# Sequence changes in a minibinder against citrate lyase subunit beta

The target was bacterial citrate lyase subunit beta.

Target sequence: MVKAGIDVIRLPKVETAEMMTELVNLVEEAEKEFGREVGSTRVMAAIESALGVVNAYGIASSTDRMMGIALSAEDYTTDMKTHRYPDGAELQYARNAILHAARAAGVSAFDTVFTNMDDPDGFYRETEYIHQLGFDGKSLVNPRQIEMVNSVFEPTEKEIVNAQT

Starting binder sequence: RPLPGPPDGDYEVDLTDPDIQFEYMYIPGSDLVIANVDVLPDGSLLFAYRDRDNPNRIRFERV

Predicted starting complex, target first:
């Protein structure tokens, strides 16, 4: 942690605000031990279950160190007794619940990984869809995905003009 | 999900290896170093993050 200057710590399988406050206590201890400014390390929660989704606002607003909450769909779909499908219908509620919780708490929202490297069109469509919804970023499995994500998140001429008015 | 590292010391994996898939958070336009954390059975922490200076590598550190 200290050697690389880690800025944000992402905790998996978050279901409760208490899990985040426990993490923050450990992070504060590490900041003191390694001579970092107390409060300088932010946190992120990955939500991977129905309970986590139901509790998303409490999680997102659990600490001043929170930078965002993320959907992690693989374990989430297992918890929901379903699978990933190309149209993403199984994730619709989770994506919207996480987005609303993040916005209400004033933090960022992040989407789950797309693992099928043989389906670049599916990756483009999913990335464009979550960008349209208002997500701030996406988990990746390969650096080759970075260029596509950057192109989708690049503001268009229309978006730039609207922001300037 | 982050993969667990070996029980001893720090190590790296190379994301350009086609046999490696490792989930990491990407925020467009940001240079923040974001580490996945795992709490190991002995209470120690395992951190996994993309190296700022070598973005094709994931570094694993135990604390």
């Amino acid at each position: 942690m200290v050697k690389a200057g880690i800025d944000v710590i992402r905790l998996p399988k978050v279901e409760t605000a208490e899990m985040m406050t426990e993490l923050v206590n450990l992070v504060e201890e590490a900041e003191k031990e390694f001579g970092r400014e107390v409060g300088s390390t932010r946190v992120m929660a990955a939500i991977e279950s129905a309970l986590g989704v139901v509790n998303a606002y409490g999680i997102a607003s659990s600490t001043d160190r929170m930078m965002g909450i993320a959907l992690s769909a693989e374990d989430y779909t297992t918890d929901m007794k379903t699978h990933r499908y190309p149209d993403g219908a199984e994730l619709q509620y989770a994506r919207n619940a996480i987005l609303h919780a993040a916005r209400a708490a004033g933090v960022s929202a992040f989407d789950t990984v797309f693992t099928n490297m043989d389906d670049p069109d599916g990756f483009y469509r999913e990335t464009e869809y979550i960008h349209q919804l208002g997500f701030d970023g996406k988990s990746l499995v390969n650096p080759r995905q970075i260029e596509m994500v950057n192109s989708v998140f690049e503001p268009t001429e229309k978006e730039i003009v609207n922001a300037q008015t | 999900r982050p993969l667990p590292g070996p029980p001893d010391g720090d190590y790296e994996v190379d994301l350009t290896d086609p046999d490696i898939q490792f989930e990491y958070m990407y925020i467009p336009g940001s240079d923040l170093v974001i580490a996945n954390v795992d709490v190991l059975p002995d209470g120690s922490l395992l951190f996994a993050y993309r190296d700022r200076d070598n973005p094709n590598r994931i570094r694993f550190e135990r604390v």

All structures and shifts in binding described here were computed, not measured.

## F22K+F47W

Given F22K+F47W, the model expected weaker binding than for the parent sequence, meaning the best design so far, here the starting binder. Binder loop residue F22 had grazed target L140 and V141, while strand residue F47 had rested against target M1, I6 and I9. The variant could not be placed reliably, so the added charge and the larger ring both remained possible causes. Neither change was kept.

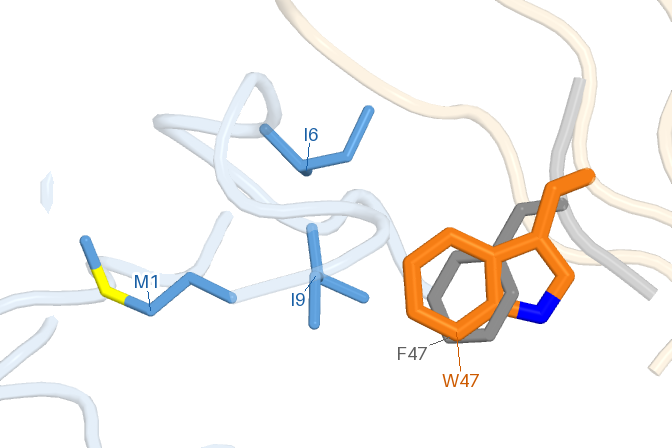
F47W beside target M1, I6 and I9, with the old side chain gray, the new one orange and target residues blue. Only one of the repeated predictions is pictured each time, with dashes for its possible hydrogen bonds; the text goes by what most predictions agree on, which may be fewer bonds.

## P28A+A35P

The predicted interface for P28A+A35P was far worse than that of the parent sequence, and the pair was dropped. Binder loop residue P28 had lain against target helix residues V149 and F153, and strand residue A35 had formed backbone hydrogen bonds with target V8 and R10. No dependable pose emerged. Proline lacks an amide hydrogen and plausibly broke the strand pairing, although lost packing at position 28 may have contributed.

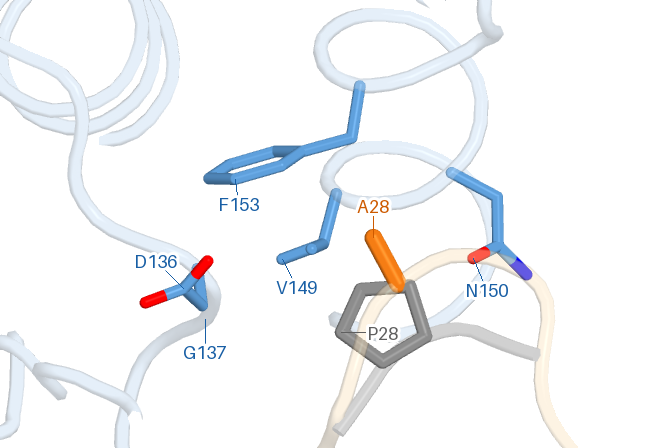
P28A with target V149, N150 and F153.

## M25Q+E61F

The modelled grip of the M25Q+E61F variant loosened, and it was set aside. Both changes lay in binder strands, where M25 had packed against target M44 and F110, and E61 had only brushed target M1 and K3. Polar glutamine probably suited the hydrophobic patch less well than methionine, but the new pose was uncertain and the two effects were not separated.

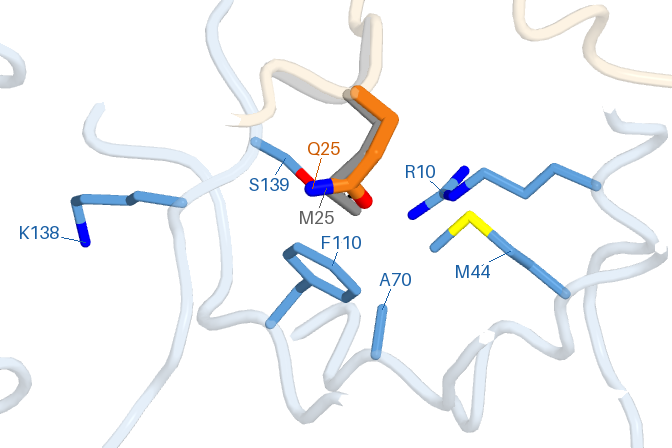
M25Q among target R10, M44, F110 and S139.

## Y49F

The binding outlook for Y49F was likely neutral, and the parent sequence stood. Tyrosine and phenylalanine at this binder strand position both lay against target A4 and I6, suggesting that the ring supplied the contact and the hydroxyl added little.

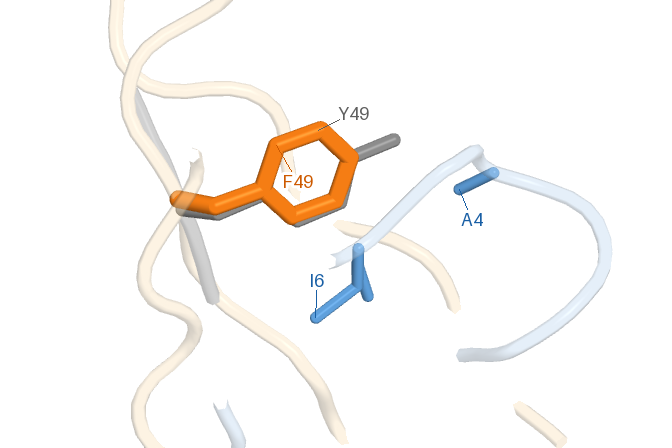
Y49F next to target A4 and I6.

## M25Y

With M25Y, binding was expected to diminish, so methionine stayed. The binder's flexible M25 had fitted against target M44 and F110, whereas the tyrosine variant had no reliable placement. A rigid ring with a polar tip may have been a poor match for this nonpolar site.

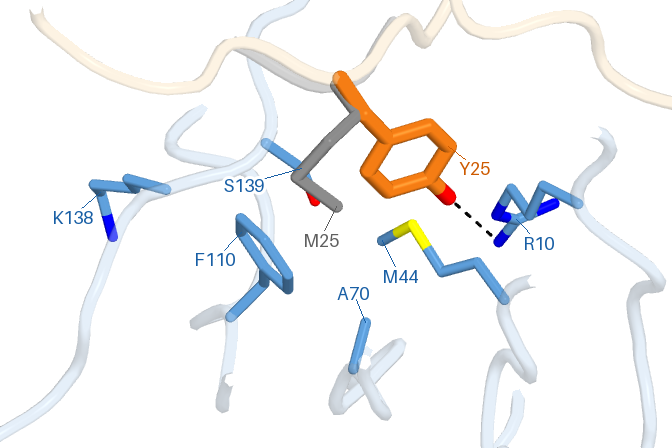
M25Y with target M44, A70, F110 and S139.

## N36F+N54D

For N36F+N54D, the computed interface was poorer than that of the parent sequence, and both changes were discarded. Binder strand residue N36 had hydrogen-bonded to target R10, while loop residue N54 had no consistent partner. A phenylalanine side chain cannot accept that bond, which offered one explanation, though no trustworthy pose was available to support it.

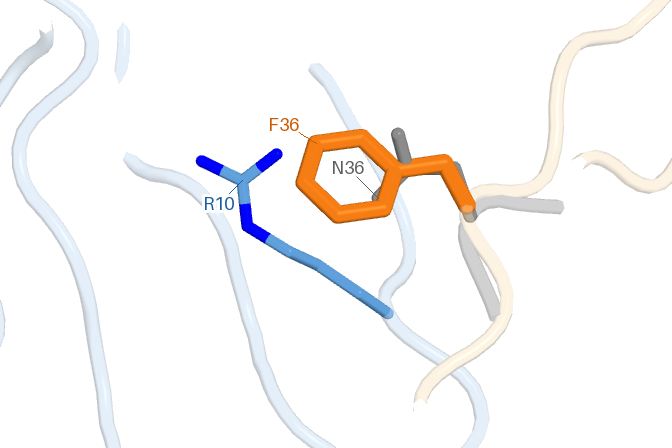
N36F beside target R10.

## R1E+L15H

The predicted grip of the R1E+L15H variant neither tightened nor loosened, and it was not adopted. Binder position 1 made no lasting contact in either form. Loop residue L15 had touched target P143, and histidine kept that contact while adding hydrogen bonds to target V141 and N142.

The backbones of binder D17 and I20 also bonded to target N142, and binder P18 met target R144, but binder E23 lost its hydrogen bond to target S139. The extra contacts thus brought no clear predicted benefit.

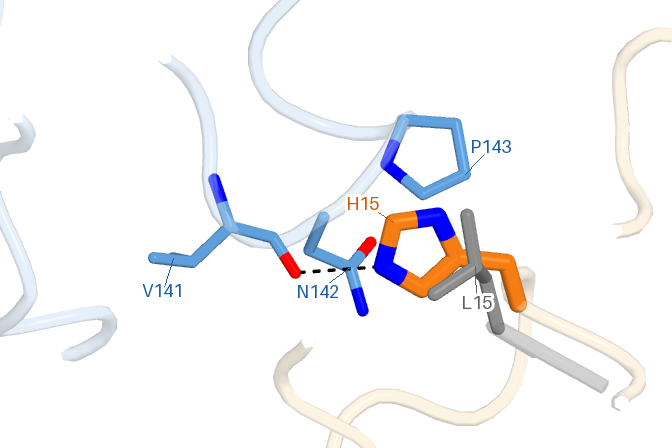
L15H alongside target V141, N142 and P143.

## Y49R

The outlook for binding with Y49R was likely negative, and tyrosine was retained. The binder's ring had covered target A4 and I6, but the arginine variant could not be positioned with confidence. Since phenylalanine had been tolerated, this nonpolar patch appeared to prefer an aromatic ring to a flexible, charged chain.

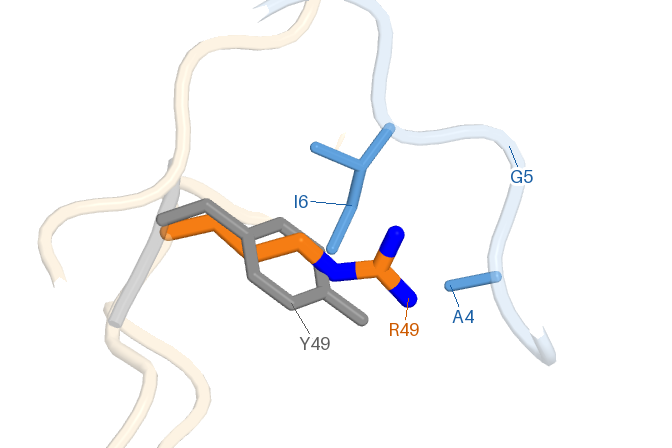
Y49R near target A4, G5 and I6.

## I34S

Given I34S, the model expected reduced binding, and the change was rejected. Binder strand residue I34 had nestled against target V8 and M44. The new pose was unresolved, but small, polar serine presumably could not replace that hydrophobic packing.

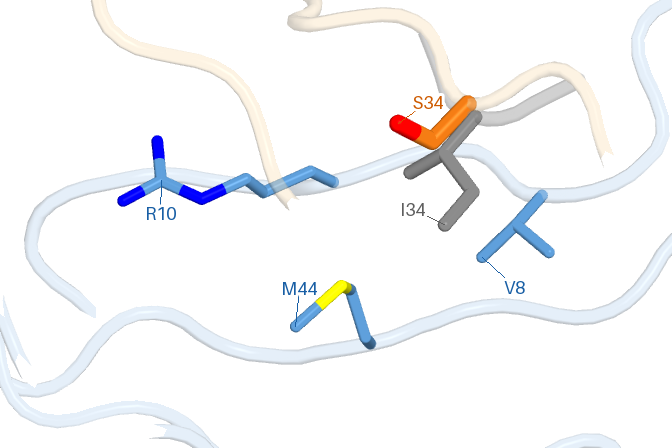
I34S with target V8, R10 and M44.

## Y24F

The predicted interface for Y24F was far better than that of the parent sequence, which this variant replaced. Binder strand residue Y24 had packed against target L140 and shared a backbone hydrogen bond with it. Phenylalanine preserved both interactions and also reached target N142, P143 and I146.

The neighbouring binder loop gained backbone hydrogen bonds from T16, I20 and F22 to target R144, N142 and V141, respectively, while binder F47 lost contact with target M1. Burying an unpaired hydroxyl is costly, so its removal may have let the ring settle closer and draw the loop in.

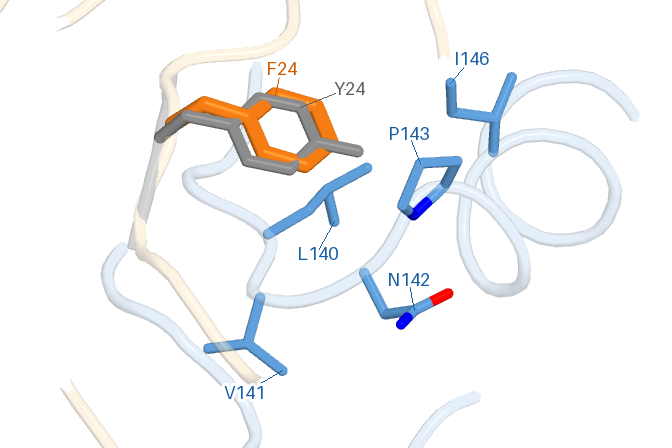
Y24F among target L140, N142, P143 and I146.

## L32F+R50G

The modelled hold of the L32F+R50G variant loosened greatly, leaving the Y24F design as the parent sequence. Binder loop residue L32 had touched target D7, and phenylalanine extended to target V8 and M67 as well. Glycine removed binder R50's marginal contact with target I146.

Elsewhere, binder F47 regained target M1, but binder E23 lost its hydrogen bond to target S139 and binder I34 parted from target M44. The larger ring may have displaced its neighbours, or glycine may have destabilized its binder strand.

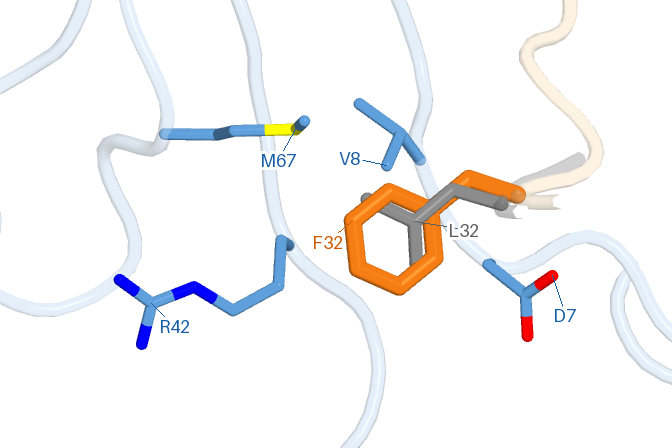
L32F with target D7, V8, R42 and M67.

## D53Q+R59L

The binding forecast for D53Q+R59L was roughly neutral, and neither change was carried forward. Binder loop position 53 and strand position 59 had no persistent target contacts before or after. The backbone bond from binder T16 to target R144 disappeared, apparently at little cost.

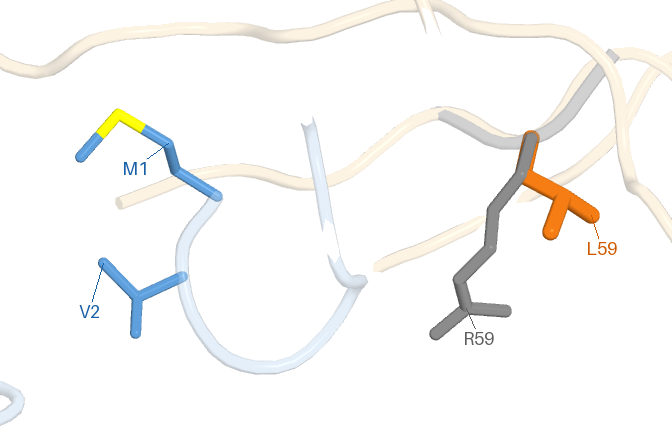
R59L shown with target M1 and V2.

## L15I+D31P

With L15I+D31P, the model expected weaker binding, and the pair was abandoned. At binder position 15, isoleucine matched leucine's backbone bond to target N142 and its packing against target P143. Binder loop position 31 skimmed target D7 in both forms. Binder T16 lost its bond to target R144, but that loss had been tolerated in the preceding variant, so the contacts did not explain the decline.

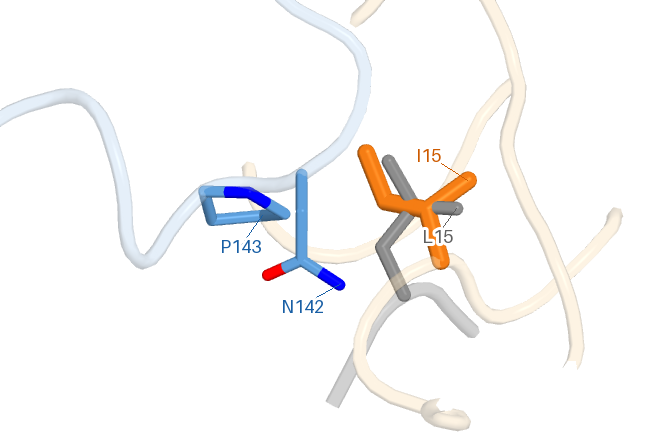
L15I beside target N142 and P143.

## P4L+N36D

The computed interface for P4L+N36D improved on that of the parent sequence, and both changes joined Y24F. Binder loop position 4 made no stable target contact either way. At binder position 36, aspartate turned the hydrogen bond with target R10 into a salt bridge, while binder T16 lost its bond to target R144. Pairing a negative charge with the arginine was the likelier source of the gain, although N36D was not tested alone.

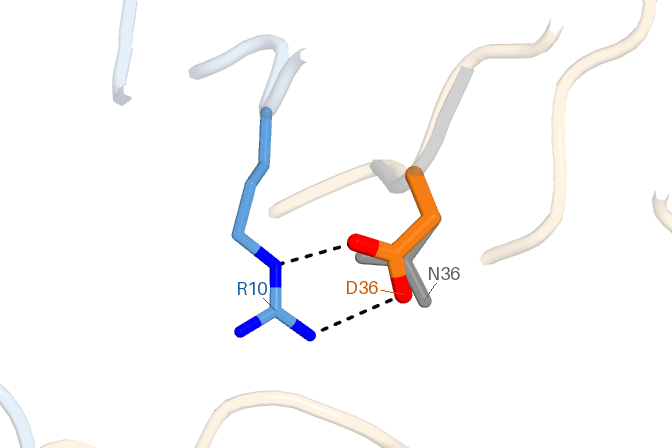
N36D next to target R10.

## I20V+F47L

The predicted grip of the I20V+F47L variant tightened, making it the new parent sequence. Valine in the binder loop maintained the backbone bond to target N142. Binder F47 had contacted target M1, I6 and I9 in the preceding parent sequence, whereas leucine touched only the two isoleucines. A smaller aliphatic side chain may have fitted them more comfortably, but no new contact accounted for the gain, and either change could have contributed.

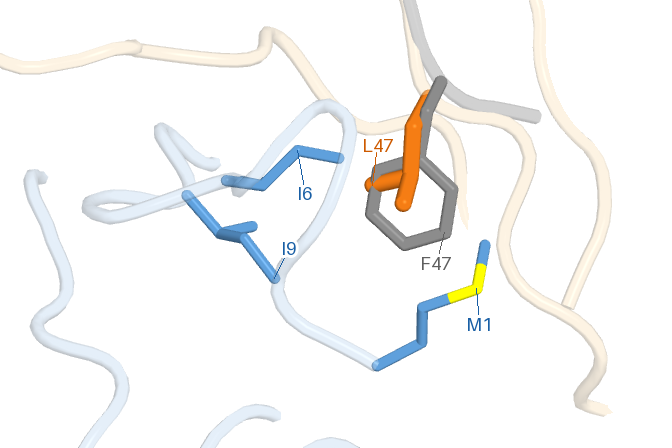
F47L with target M1, I6 and I9.

## I27L

The binding outlook for I27L was likely unfavorable, so isoleucine remained. At this binder loop position, leucine still met target F110 and added target D136. Binder I34 picked up target M67, but binder L32 lost it, and binder P28 lost target V149. Moving the side chain's branch point seemed to have shifted the loop at its neighbours' expense.

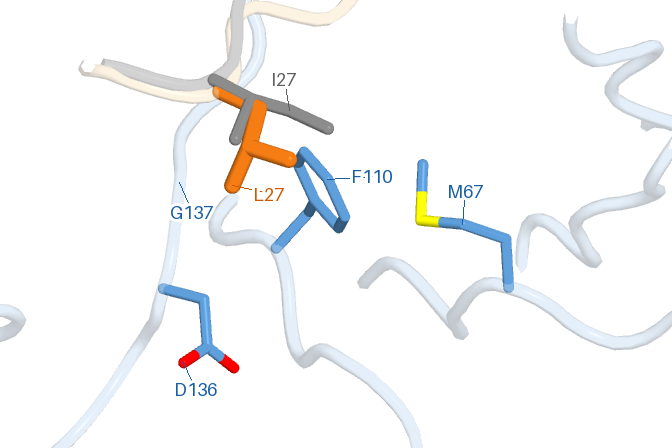
I27L among target M67, F110, D136 and G137.

## A35F

Given A35F, the model expected sharply diminished binding, and alanine was kept. Binder A35 had sat against target I6 while its backbone paired with target V8 and R10. No credible pose was found for the variant. The bulky ring probably lacked room where the two strands met.

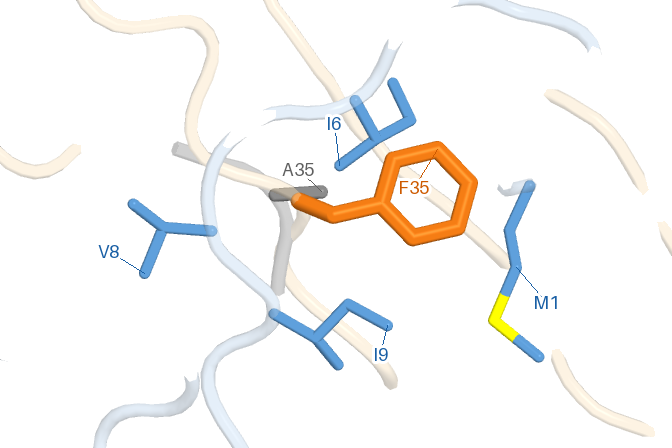
A35F near target M1, I6, V8 and I9.

## I34M+E61I

The modelled interface for I34M+E61I was worse than that of the parent sequence, and the variant was not retained. Binder I34 had contacted target V8 and M44, but methionine reached only V8. Binder E61 had grazed target I6, and isoleucine added just a faint contact with target A4.

Binder D17 also lost its backbone bond to target N142, and binder M25 separated from target F110. Together with I34S, this suggested that isoleucine's shape mattered at position 34, though an effect of E61I could not be excluded.

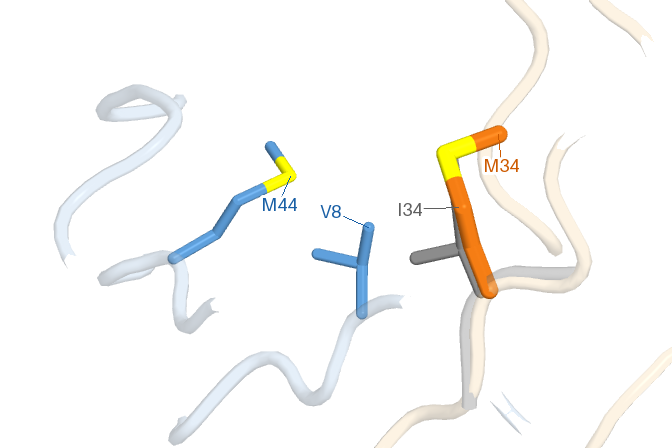
I34M beside target V8 and M44.

## P4L+I20V+Y24F+N36D+F47L

The best design overall carried P4L+I20V+Y24F+N36D+F47L. It was predicted to bind far better than the starting binder, and its interface was modelled with confidence.

Final binder sequence: RPLLGPPDGDYEVDLTDPDVQFEFMYIPGSDLVIADVDVLPDGSLLLAYRDRDNPNRIRFERV

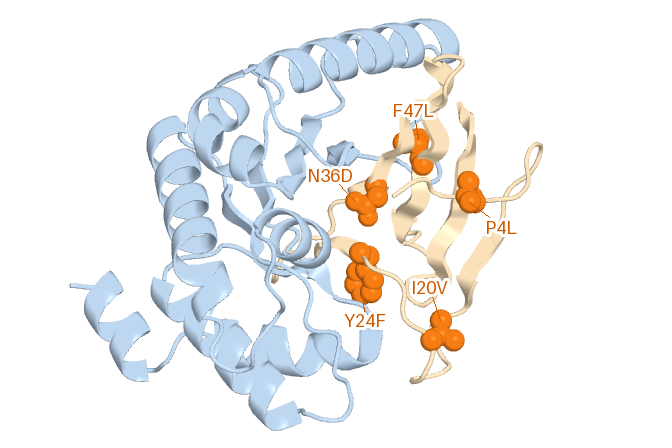
The final complex, with the target pale blue, the binder pale orange and the side chains changed from the start as orange spheres.

## What the predictions favored

The predictions favored a binder that paired two strands with the target backbone. Binder F24 and Y26 bonded to target L140 and K138, while binder V33, A35 and V37 paired along target D7, V8 and R10. The binder loop from L15 to F22 extended the interface over target V141 to R144.

Around this framework, well-fitted hydrophobic side chains were preferred. The clearest case was phenylalanine rather than tyrosine at binder position 24, facing target L140, P143 and I146. Other preferred binder residues were methionine at 25, isoleucine at 27 and 34, a small alanine at 35, and tyrosine or phenylalanine at 49. Leucine at 47 and aspartate at 36 each belonged to a favorable pair of changes. Charges were complementary, with binder E23 and D36 bridging to target R10, and binder R52 to target D7.

The predictions argued against bulk, and probably proline, at binder position 35, against polar replacements at 25 and 34, and against arginine at 49. Additional contacts alone were a poor guide, especially when they came at the cost of existing packing nearby.